# Editing a minibinder against a DUF2059 domain-containing protein from Magnetospirillum gryphiswaldense

Target sequence: MLLRAITIVALAWISWATPALADTKSDKIRALIRETGTEAAIRDSMTQMTGNIIPMIRQSLKDAPPALVAMVEEELNAGFRNAIGDFIASTIPLYSDTFSEGEIDDMRTFYGTPTGQKMAAQQGPLLQRSMSAGAVIGRRVAQEAMEKAMQRYQATQPPK

Starting binder: SKEEMESIKKQLKEVVTIVVMALFGFFTNVAAFYFGGPGPTEESYQEALDAIEEVEEKIDKLP

Predicted complex (target, then binder):
Amino acid sequence: MLLRAITIVALAWISWATPALADTKSDKIRALIRETGTEAAIRDSMTQMTGNIIPMIRQSLKDAPPALVAMVEEELNAGFRNAIGDFIASTIPLYSDTFSEGEIDDMRTFYGTPTGQKMAAQQGPLLQRSMSAGAVIGRRVAQEAMEKAMQRYQATQPPK
Amino acid sequence: SKEEMESIKKQLKEVVTIVVMALFGFFTNVAAFYFGGPGPTEESYQEALDAIEEVEEKIDKLP
């Protein structure tokens, strides 16, 4: 009677402890990805990409039955939404293999500070402004290189 | 008709290319920007091309 009671108590203790240990690091990594603003920024960017490619898809399906076009768009929109979750899920084991739980805790602590919160909130806007500055630089580099290349090429051409 | 079905399959294959390349570009850029990934590589680009071919073969087998 006493041995059976000890066995039941021991099994209950093991069952209670196991679920908490199995979830802790992965849950922290999932929370970190949200706290950095990364998930929200990825979801917003996917929405923009979808809007950019829908006209291309419609052009490719211009001779297809309209009902099929509508079904393709519906299935693609659902697939794009699910793909973000799948991608984030694929990164969790990579973070887990790369960082210790203590290092994950340190990162979450940083993103909990006022500076960390500002960084998470501004990550998307800073990327957008950086890309705009990059576009300005890219146009300048392309124009200057093309002008100089054309001048050099024309200087090698015979007069006619 | 068979000609209409083959035309539809051709159009679906074009959509596959658009979608696979859009997702390839999207997730390789996301990996580079947020997760420190290398961005598009020759190996990952070839994997995207192989995925397109595989899906096109499946489309050809549709009734």
């Amino acid at each position: 009677m006493l041995l059976r009671a000890i066995t039941i108590v021991a099994l209950a203790w093991i069952s209670w402890a196991t679920p908490a240990l199995a979830d802790t690091k992965s849950d922290k990594i999932r929370a970190l990805i949200r706290e950095t603003g990364t998930e929200a920024a990825i979801r917003d960017s996917m929405t923009q990409m979808t809007g950019n490619i829908i006209p291309m898809i419609r052009q490719s399906l211009k001779d297809a039955p309209p009902a099929l076009v509508a079904m393709v768009e519906e299935e693609l929109n659902a697939g794009f939404r699910n793909a973000i979750g799948d991608f984030i899920a694929s990164t969790i084991p990579l973070y887990s293999d790369t960082f210790s739980e203590g290092e994950i805790d340190d990162m979450r602590t940083f993103y909990g500070t006022p500076t960390g919160q500002k960084m998470a909130a501004q990550q998307g806007p800073l990327l957008q402004r950086s890309m705009s500055a990059g576009a300005v630089i890219g146009r300048r580099v392309a124009q200057e290189a093309m002008e100089k290349a054309m001048q050099r090429y024309q200087a090698t051409q015979p007069p006619k | 008709s068979k000609e209409e079905m083959e035309s539809i399959k051709k159009q679906l294959k074009e959509v596959v290319t658009i979608v696979v390349m859009a997702l390839f570009g999207f997730f390789t850029n996301v990996a580079a920007f947020y997760f420190g990934g290398p961005g598009p590589t020759e190996e990952s680009y070839q994997e995207a091309l192989d995925a397109i071919e595989e899906v096109e073969e499946k489309i050809d087998k549709l009734p």

All structures and effects on binding here are computed from a model of the interface, not measured.

## Trial 1: G37->L

The template, meaning the best design so far, is initially the starting binder. Its G37 lies in a loop and makes no lasting contact with the target. If I introduce G37->L, does predicted binding go down?

Result: No, it holds steady, and the template stays. The binder settles a little differently, bringing its F27 against target I84, but the leucine itself finds no partner.

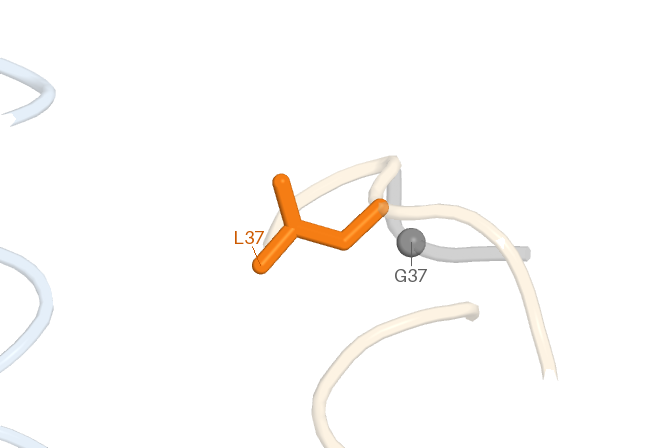
G37->L has no target residue near enough to draw; close-ups show old side chains in gray, new ones in orange and target residues in blue. The close-ups each come from a single predicted structure, whose polar contacts are dashed; the text counts only contacts that most of the models share.

## Trial 2: F27->W

F27, in the binder's first helix, rests against target M46, A83 and F87. Is F27->W worth synthesizing if my goal is tighter binding?

Result: Probably not; predicted binding looks unchanged. Tryptophan keeps F87 but exchanges the other partners for I42 and T91. Binder I18 and L23 gain contacts while V30 and Y34 lose some, so the larger ring seems only to redistribute the packing.

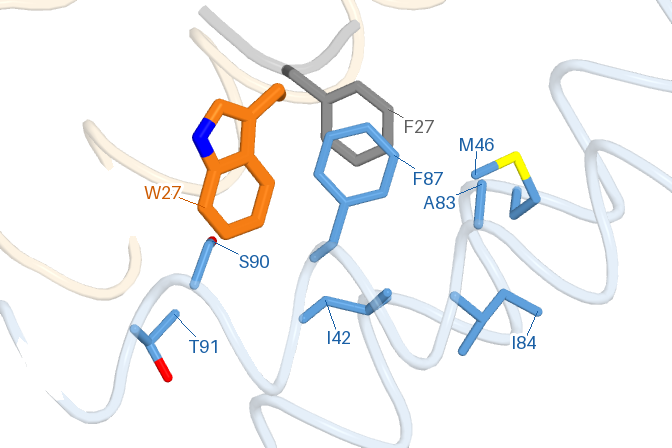
F27->W with target I42, M46, A83, F87 and T91.

## Trial 3: E14->N

Binder E14, on the same helix, only grazes target S60. Is binding lost with E14->N?

Result: No, it's predicted to be preserved, with no gain to adopt. The shorter, uncharged asparagine also just brushes S60, suggesting that the negative charge contributes little here.

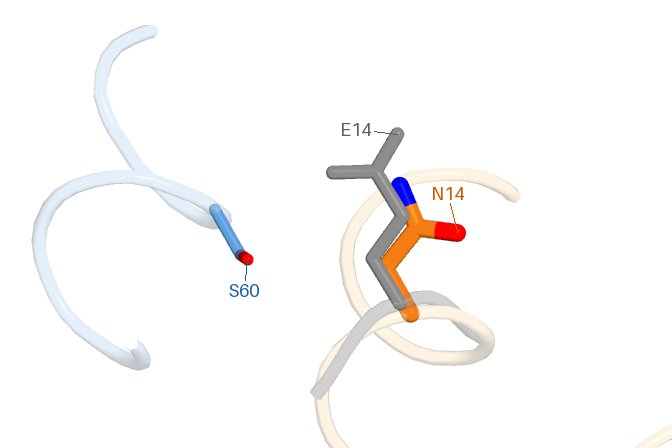
E14->N beside target S60.

## Trial 4: E14->Q

Glutamine keeps the length with which binder E14 skims target S60, but drops the charge. If we make E14->Q, do we lose affinity?

Result: No, modelled affinity is kept, as is the template. The contact remains marginal, as expected of a position at the rim of the interface.

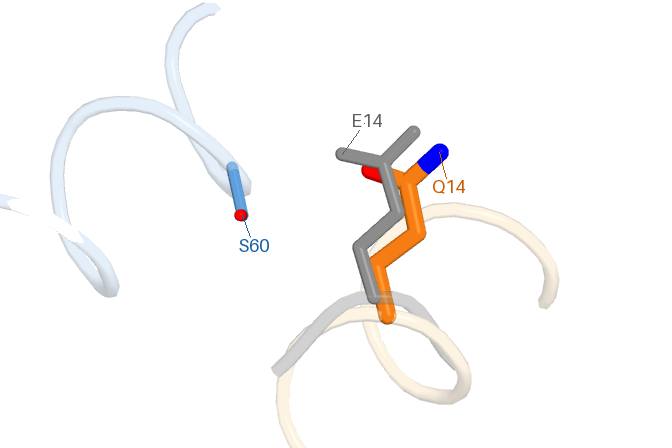
E14->Q next to target S60.

## Trial 5: E14->D + L23->G + F33->Y

Binder E14 brushes target S60, L23 lies against target M46 and F80, and F33 meets target L127. If I introduce E14->D + L23->G + F33->Y, does binding go down?

Result: No, the prediction stays level and nothing is carried forward. Aspartate still grazes S60, and tyrosine keeps L127. Glycine gives up M46 and hardly reaches F80, so the leucine appears dispensable, at least in this combination.

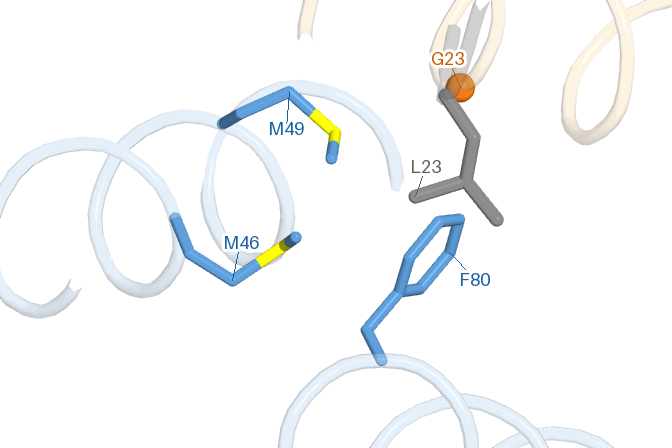
L23->G with target M46, M49 and F80.

## Trial 6: A22->I + L23->I + F33->H

Binder A22 touches target I53, while L23 covers target M46 and F80 and F33 contacts target L127. Is A22->I + L23->I + F33->H worth making for tighter binding?

Result: No, it's predicted to bind worse, so the template stands. I22 reaches M49, I53 and M56, I23 keeps only F80, and H33 retains L127. Further along the helix, binder Q11 loses its contact with target S60 and I18 loses M56. Extra bulk at 22 may nudge the helix away, though no change is isolated.

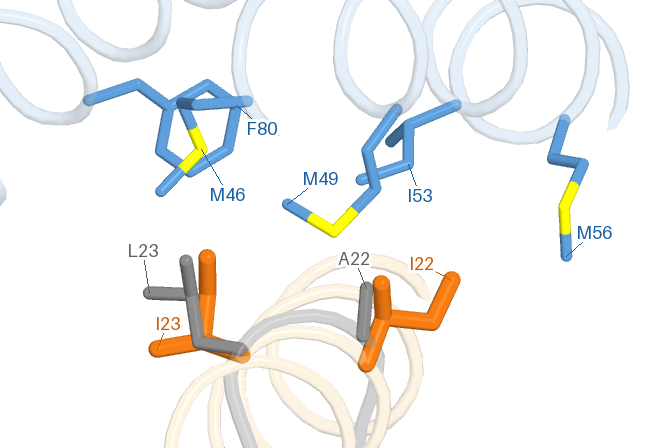
A22->I and L23->I among target M46, M49, I53, M56 and F80.

## Trial 7: L12->D + V15->I

Binder L12 lightly touches target L61 and V72, and V15 nestles against target I57 and L61. Is binding lost with L12->D + V15->I?

Result: Yes, predicted binding declines sharply, and the pair is dropped. The model cannot place the binder reliably, leaving no contacts to inspect. A charge beside this hydrophobic patch could be costly, and so could crowding at 15.

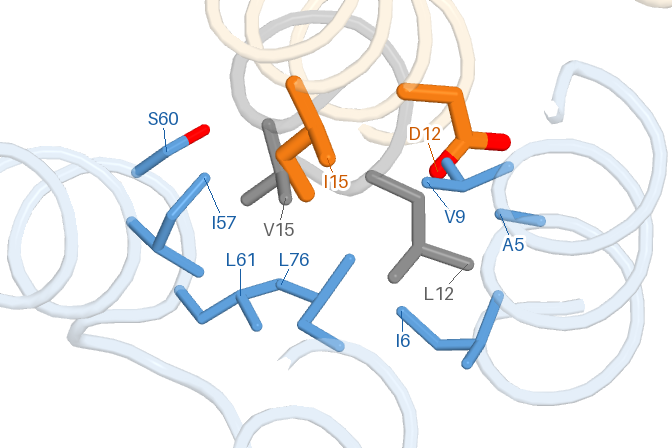
L12->D and V15->I near target I57, L61 and L76.

## Trial 8: I8->A + L12->M + F33->Y

Binder I8 leans on P65 in a target loop, L12 skims target L61 and V72, and F33 meets target L127. If we make I8->A + L12->M + F33->Y, do we lose affinity?

Result: Yes, computed affinity falls, and the template stays. Neither A8 nor M12 holds a contact, and binder Q11 loses its hydrogen bonds to the backbone of target D63 and A64. Y33 keeps L127 and was tolerated in trial 5, so loosening at the helix's start is the likelier cause.

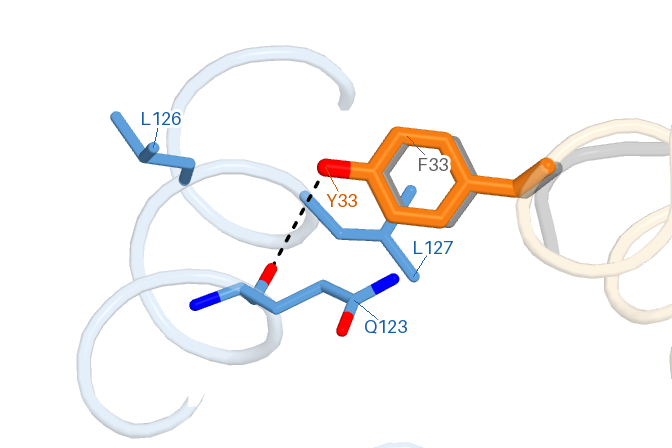
F33->Y with target Q123, L126 and L127.

## Trial 9: I8->L + L23->A + F26->Y

Binder I8 contacts target P65, L23 contacts target M46 and F80, and F26 sits among target I42, S45, M46 and M49. If I introduce I8->L + L23->A + F26->Y, does binding go down?

Result: No, it's expected to hold steady, leaving the template in place. L8 moves to A64 and L68, and tyrosine hydrogen-bonds to S45 and the backbone of I42. A23 keeps only F80, and binder F27 loses target A83. The new bonds may offset lost packing, or merely replace bonds to water.

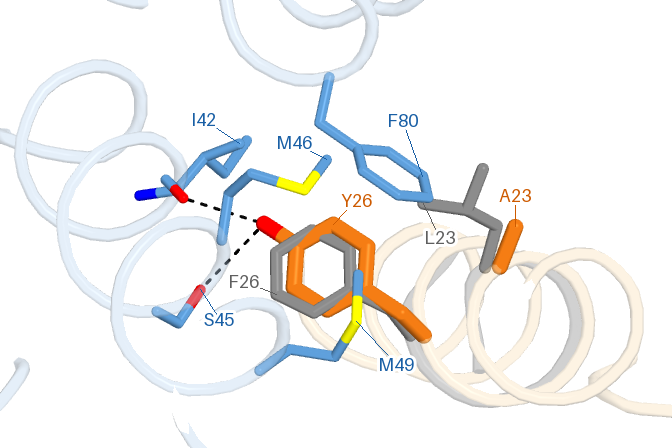
F26->Y and L23->A with target I42, S45, M46, M49 and F80.

## Trial 10: Q11->H + V19->M + F26->Y

Binder Q11 lies along target S60, L61 and D63 and hydrogen-bonds to the backbone of D63 and A64. Binder V19 meets target L76 and F80, and F26 sits by target M46 and M49. Is Q11->H + V19->M + F26->Y worth synthesizing?

Result: No, it's predicted to bind far worse, with no dependable bound arrangement, and is set aside. Since Y26 was tolerated in trial 9, suspicion falls on the other two. Histidine may not reproduce glutamine's bonds, and methionine may crowd valine's site.

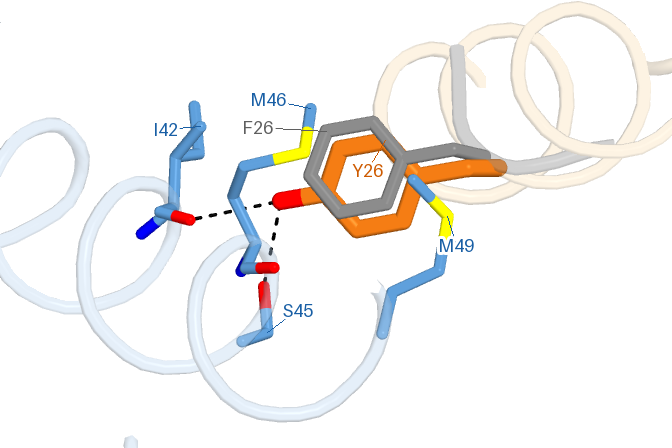
F26->Y beside target I42, S45, M46 and M49.

## Trial 11: Q11->V + F26->R

Binder Q11 bonds to the target's loop backbone, and F26 covers target I42, S45, M46 and M49. Is binding lost with Q11->V + F26->R?

Result: Yes, modelled binding declines steeply, and the template stays. No trustworthy complex emerges. Valine's side chain cannot hydrogen-bond, and arginine brings a charge to a mostly oily surface; either could be responsible.

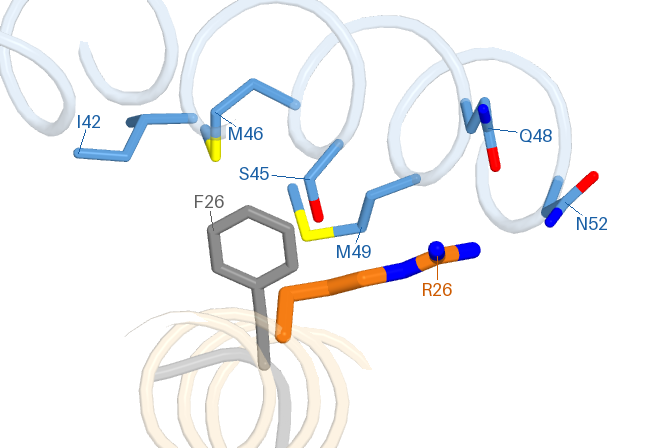
F26->R near target I42, S45, M46 and M49.

## Trial 12: F26->L + V30->I + F35->L

Binder F26 contacts target I42, S45, M46 and M49, and V30 touches target I42 and F87. Binder F35, just past the helix, meets target T38, F87, T91 and Y95. If we make F26->L + V30->I + F35->L, do we lose affinity?

Result: No, we gain predicted affinity, and this becomes the template. L26 lets go of I42, I30 adds A41, and L35 keeps all its partners but T91. The binder repositions: its I18 reaches target I53, its L23 reaches target M49, and the backbone of F33 bonds to target Q123, though Y34 loses I42. Trading two rings for leucines while enlarging 30 may seat the helix better, but the credit belongs to the set.

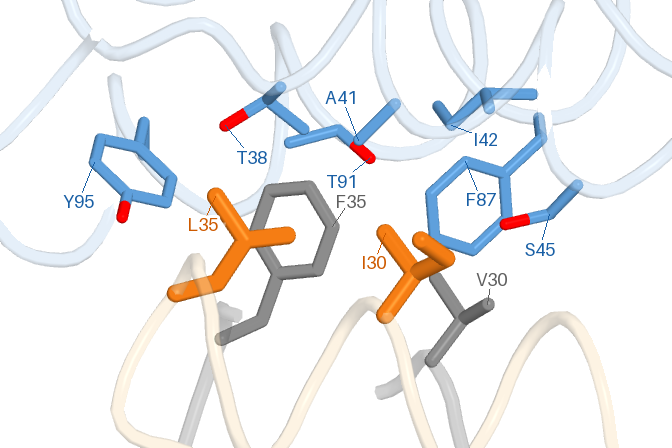
V30->I and F35->L with target T38, A41, I42, F87, T91 and Y95.

## Trial 13: A22->S + F33->N

In this template, binder A22 touches target M49 and I53. Binder F33 lies on target Q123, L126 and L127, with a backbone hydrogen bond to Q123. If I introduce A22->S + F33->N, does binding go down?

Result: No, it goes up in the prediction, and both changes join the template. Serine keeps alanine's partners, and asparagine retains L127 and the backbone bond. The contacts don't explain the gain, though they suggest that 33 needs no large ring.

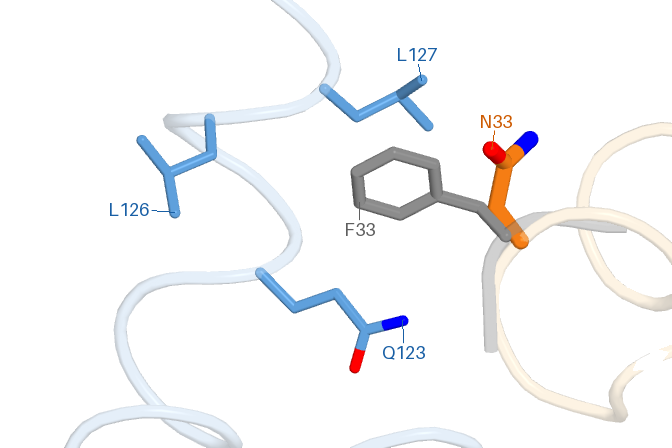
F33->N beside target Q123, L126 and L127.

## Trial 14: N33->F + L35->H

Binder N33 touches target L127 and bonds to Q123, while L35 now contacts target T38, F87, T91 and Y95. Is N33->F + L35->H worth making for tighter binding?

Result: No, it's expected to bind much worse, and is discarded. F33 touches Q123 and L127 without the backbone bond. Histidine hydrogen-bonds to Y95 but abandons the other three partners, and binder I30 loses target F87. One polar bond seems a poor exchange for that packing, although the change at 33 may contribute.

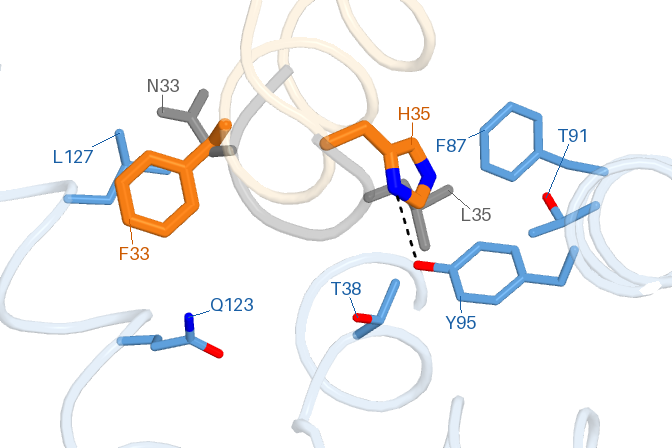
N33->F and L35->H with target T38, F87, T91, Y95, Q123 and L127.

## Trial 15: Q11->L + L26->H

Binder Q11 bonds to the backbone of target D63 and A64, and L26 rests on target S45, M46 and M49. Is binding lost with Q11->L + L26->H?

Result: Yes, predicted binding declines heavily, so the template stands. The model finds no convincing placement. As in trials 10 and 11, Q11 is gone, which points to its amide as an anchor. Each of those designs also alters 26, however, and histidine may suit the methionines poorly.

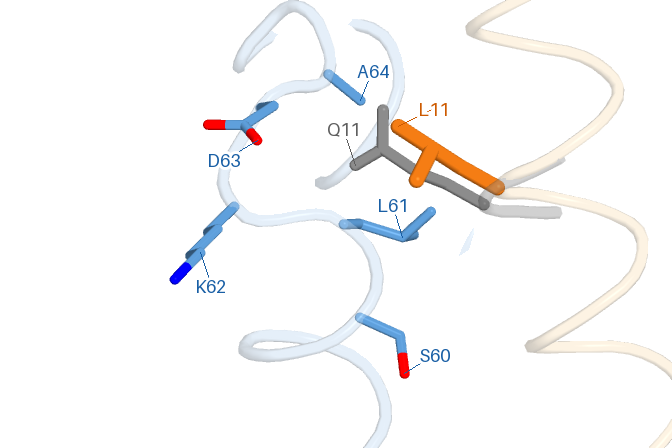
Q11->L by the target segment from S60 to A64.

## Trial 16: V15->M + Y34->L

Binder V15 touches target I57 and L61. Binder Y34 spans target G37, T38, A41 and Q123 and hydrogen-bonds to the backbone of G124. If we make V15->M + Y34->L, do we lose affinity?

Result: Yes, computed affinity falls a long way, and neither change is kept. M15 loses L61, and L34 touches only Q123 and L127. The binder's backbone at 11 and 15 gains bonds to target S60, but its I18, I30 and N33 lose links to I57, A41 and Q123, respectively. Leucine probably cannot bridge the target's helices as tyrosine does, and methionine may fit poorly at 15.

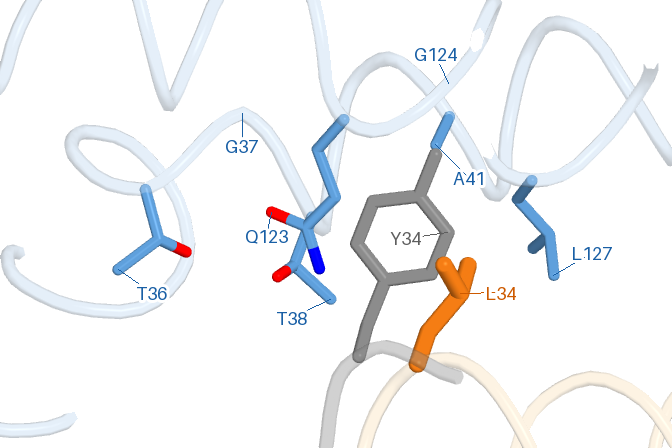
Y34->L with target G37, T38, A41, Q123, G124 and L127.

## Trial 17: I30->V + L35->F

Binder I30 contacts target A41, I42 and F87, and L35 contacts target T38, F87, T91 and Y95. If I restore the starting residues with I30->V + L35->F, does binding go down?

Result: Yes, it drops sharply in the model, so I30 and L35 stay. Valine loses A41, while phenylalanine keeps leucine's partners. That small difference hardly explains so large an effect, but at least one of these two residues appears important in this template.

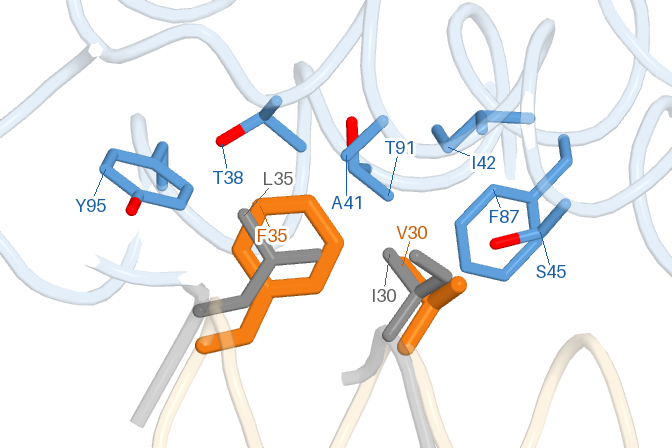
I30->V and L35->F among target T38, A41, I42, F87, T91 and Y95.

## Trial 18: F24->H

F24 sits in the binder's first helix with no persistent target contact. Is F24->H worth synthesizing if my goal is tighter binding?

Result: Yes, likely so: predicted binding improves, and H24 enters the template. Histidine makes no stable contact either, so the interface offers no explanation. A more polar ring might suit the binder's own surface or fold.

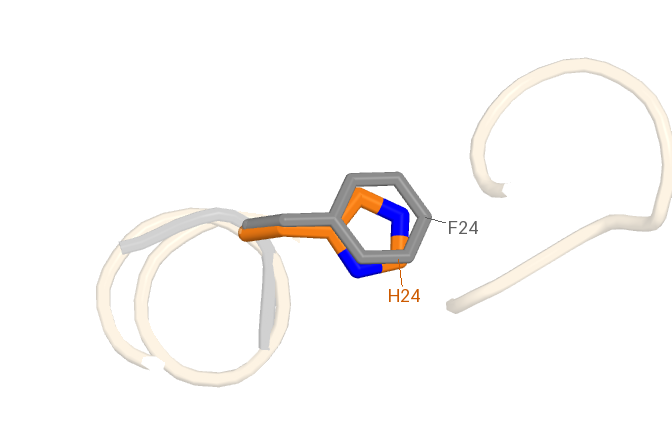
F24->H, with no target residue close enough to draw.

## Trial 19: I18->L + F27->I

Binder I18 lies across target I53, M56 and I57, and F27 meets target A83 and F87. Is binding lost with I18->L + F27->I?

Result: Yes, predicted binding declines, and the template stays. L18 loses I53 and I27 loses A83. Binder S22 also leaves target I53, and a hydrogen bond that binder E14 makes to target S60 in this template disappears. Both replacements are hydrophobic, so shape is the probable issue.

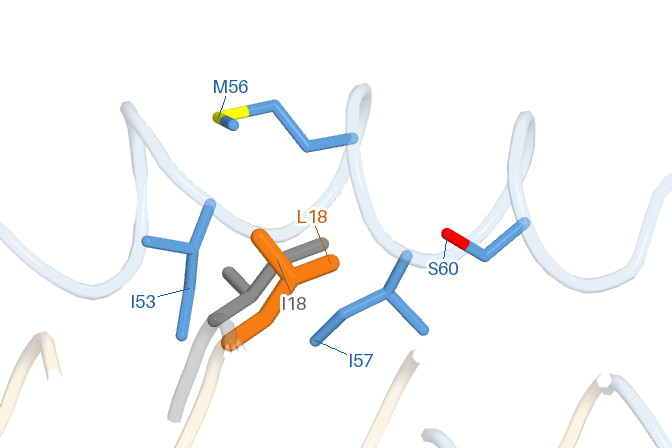
I18->L with target I53, M56, I57 and S60.

## The best design and what the target wants

The best design comes from trial 18 and carries A22->S + F24->H + F26->L + V30->I + F33->N + F35->L. It is predicted to bind far better than the starting binder, with a confidently modelled interface.

Final sequence: SKEEMESIKKQLKEVVTIVVMSLHGLFTNIAANYLGGPGPTEESYQEALDAIEEVEEKIDKLP

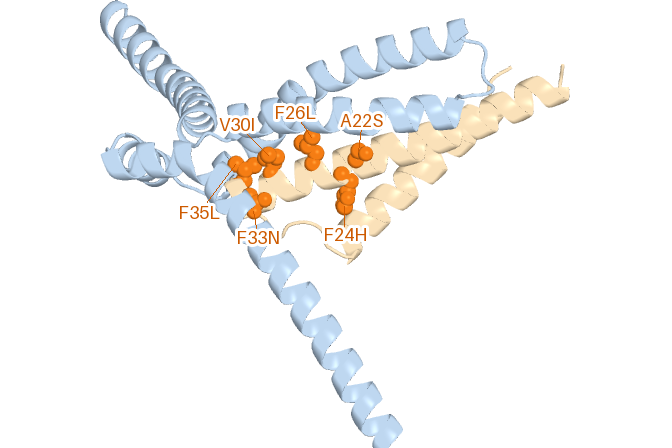
The final complex, with the target in pale blue, the binder in pale orange and side chains that differ from the start as orange spheres.

The predictions favor a long helix with a closely fitted hydrophobic face, secured at both ends. Most changes came in groups, so preferences at single positions are inferences.

At one end, they favor binder Q11, whose amide bonds to the backbone of target D63 and A64, supported by hydrophobic residues such as I8 and L12. In the middle, the branched binder residues V15, I18 and V19 cover target I53, M56, I57, L61, L76 and F80. Binder 22 appears best kept small, with leucine at 26 against target M46 and M49 and an aromatic ring at 27 against F87.

At the other end, they favor binder I30 against target A41, I42 and F87, Y34 reaching from target T38 to Q123, and L35 beside target F87, T91 and Y95. Binder positions 14, 23 and 37 look tolerant, and the polar H24 and N33 belong to the best design.

The predictions argue against replacing binder Q11 or Y34, adding charge at 12 or 26, enlarging 15, 19 or 22, and trading the packing at 35 for a lone hydrogen bond.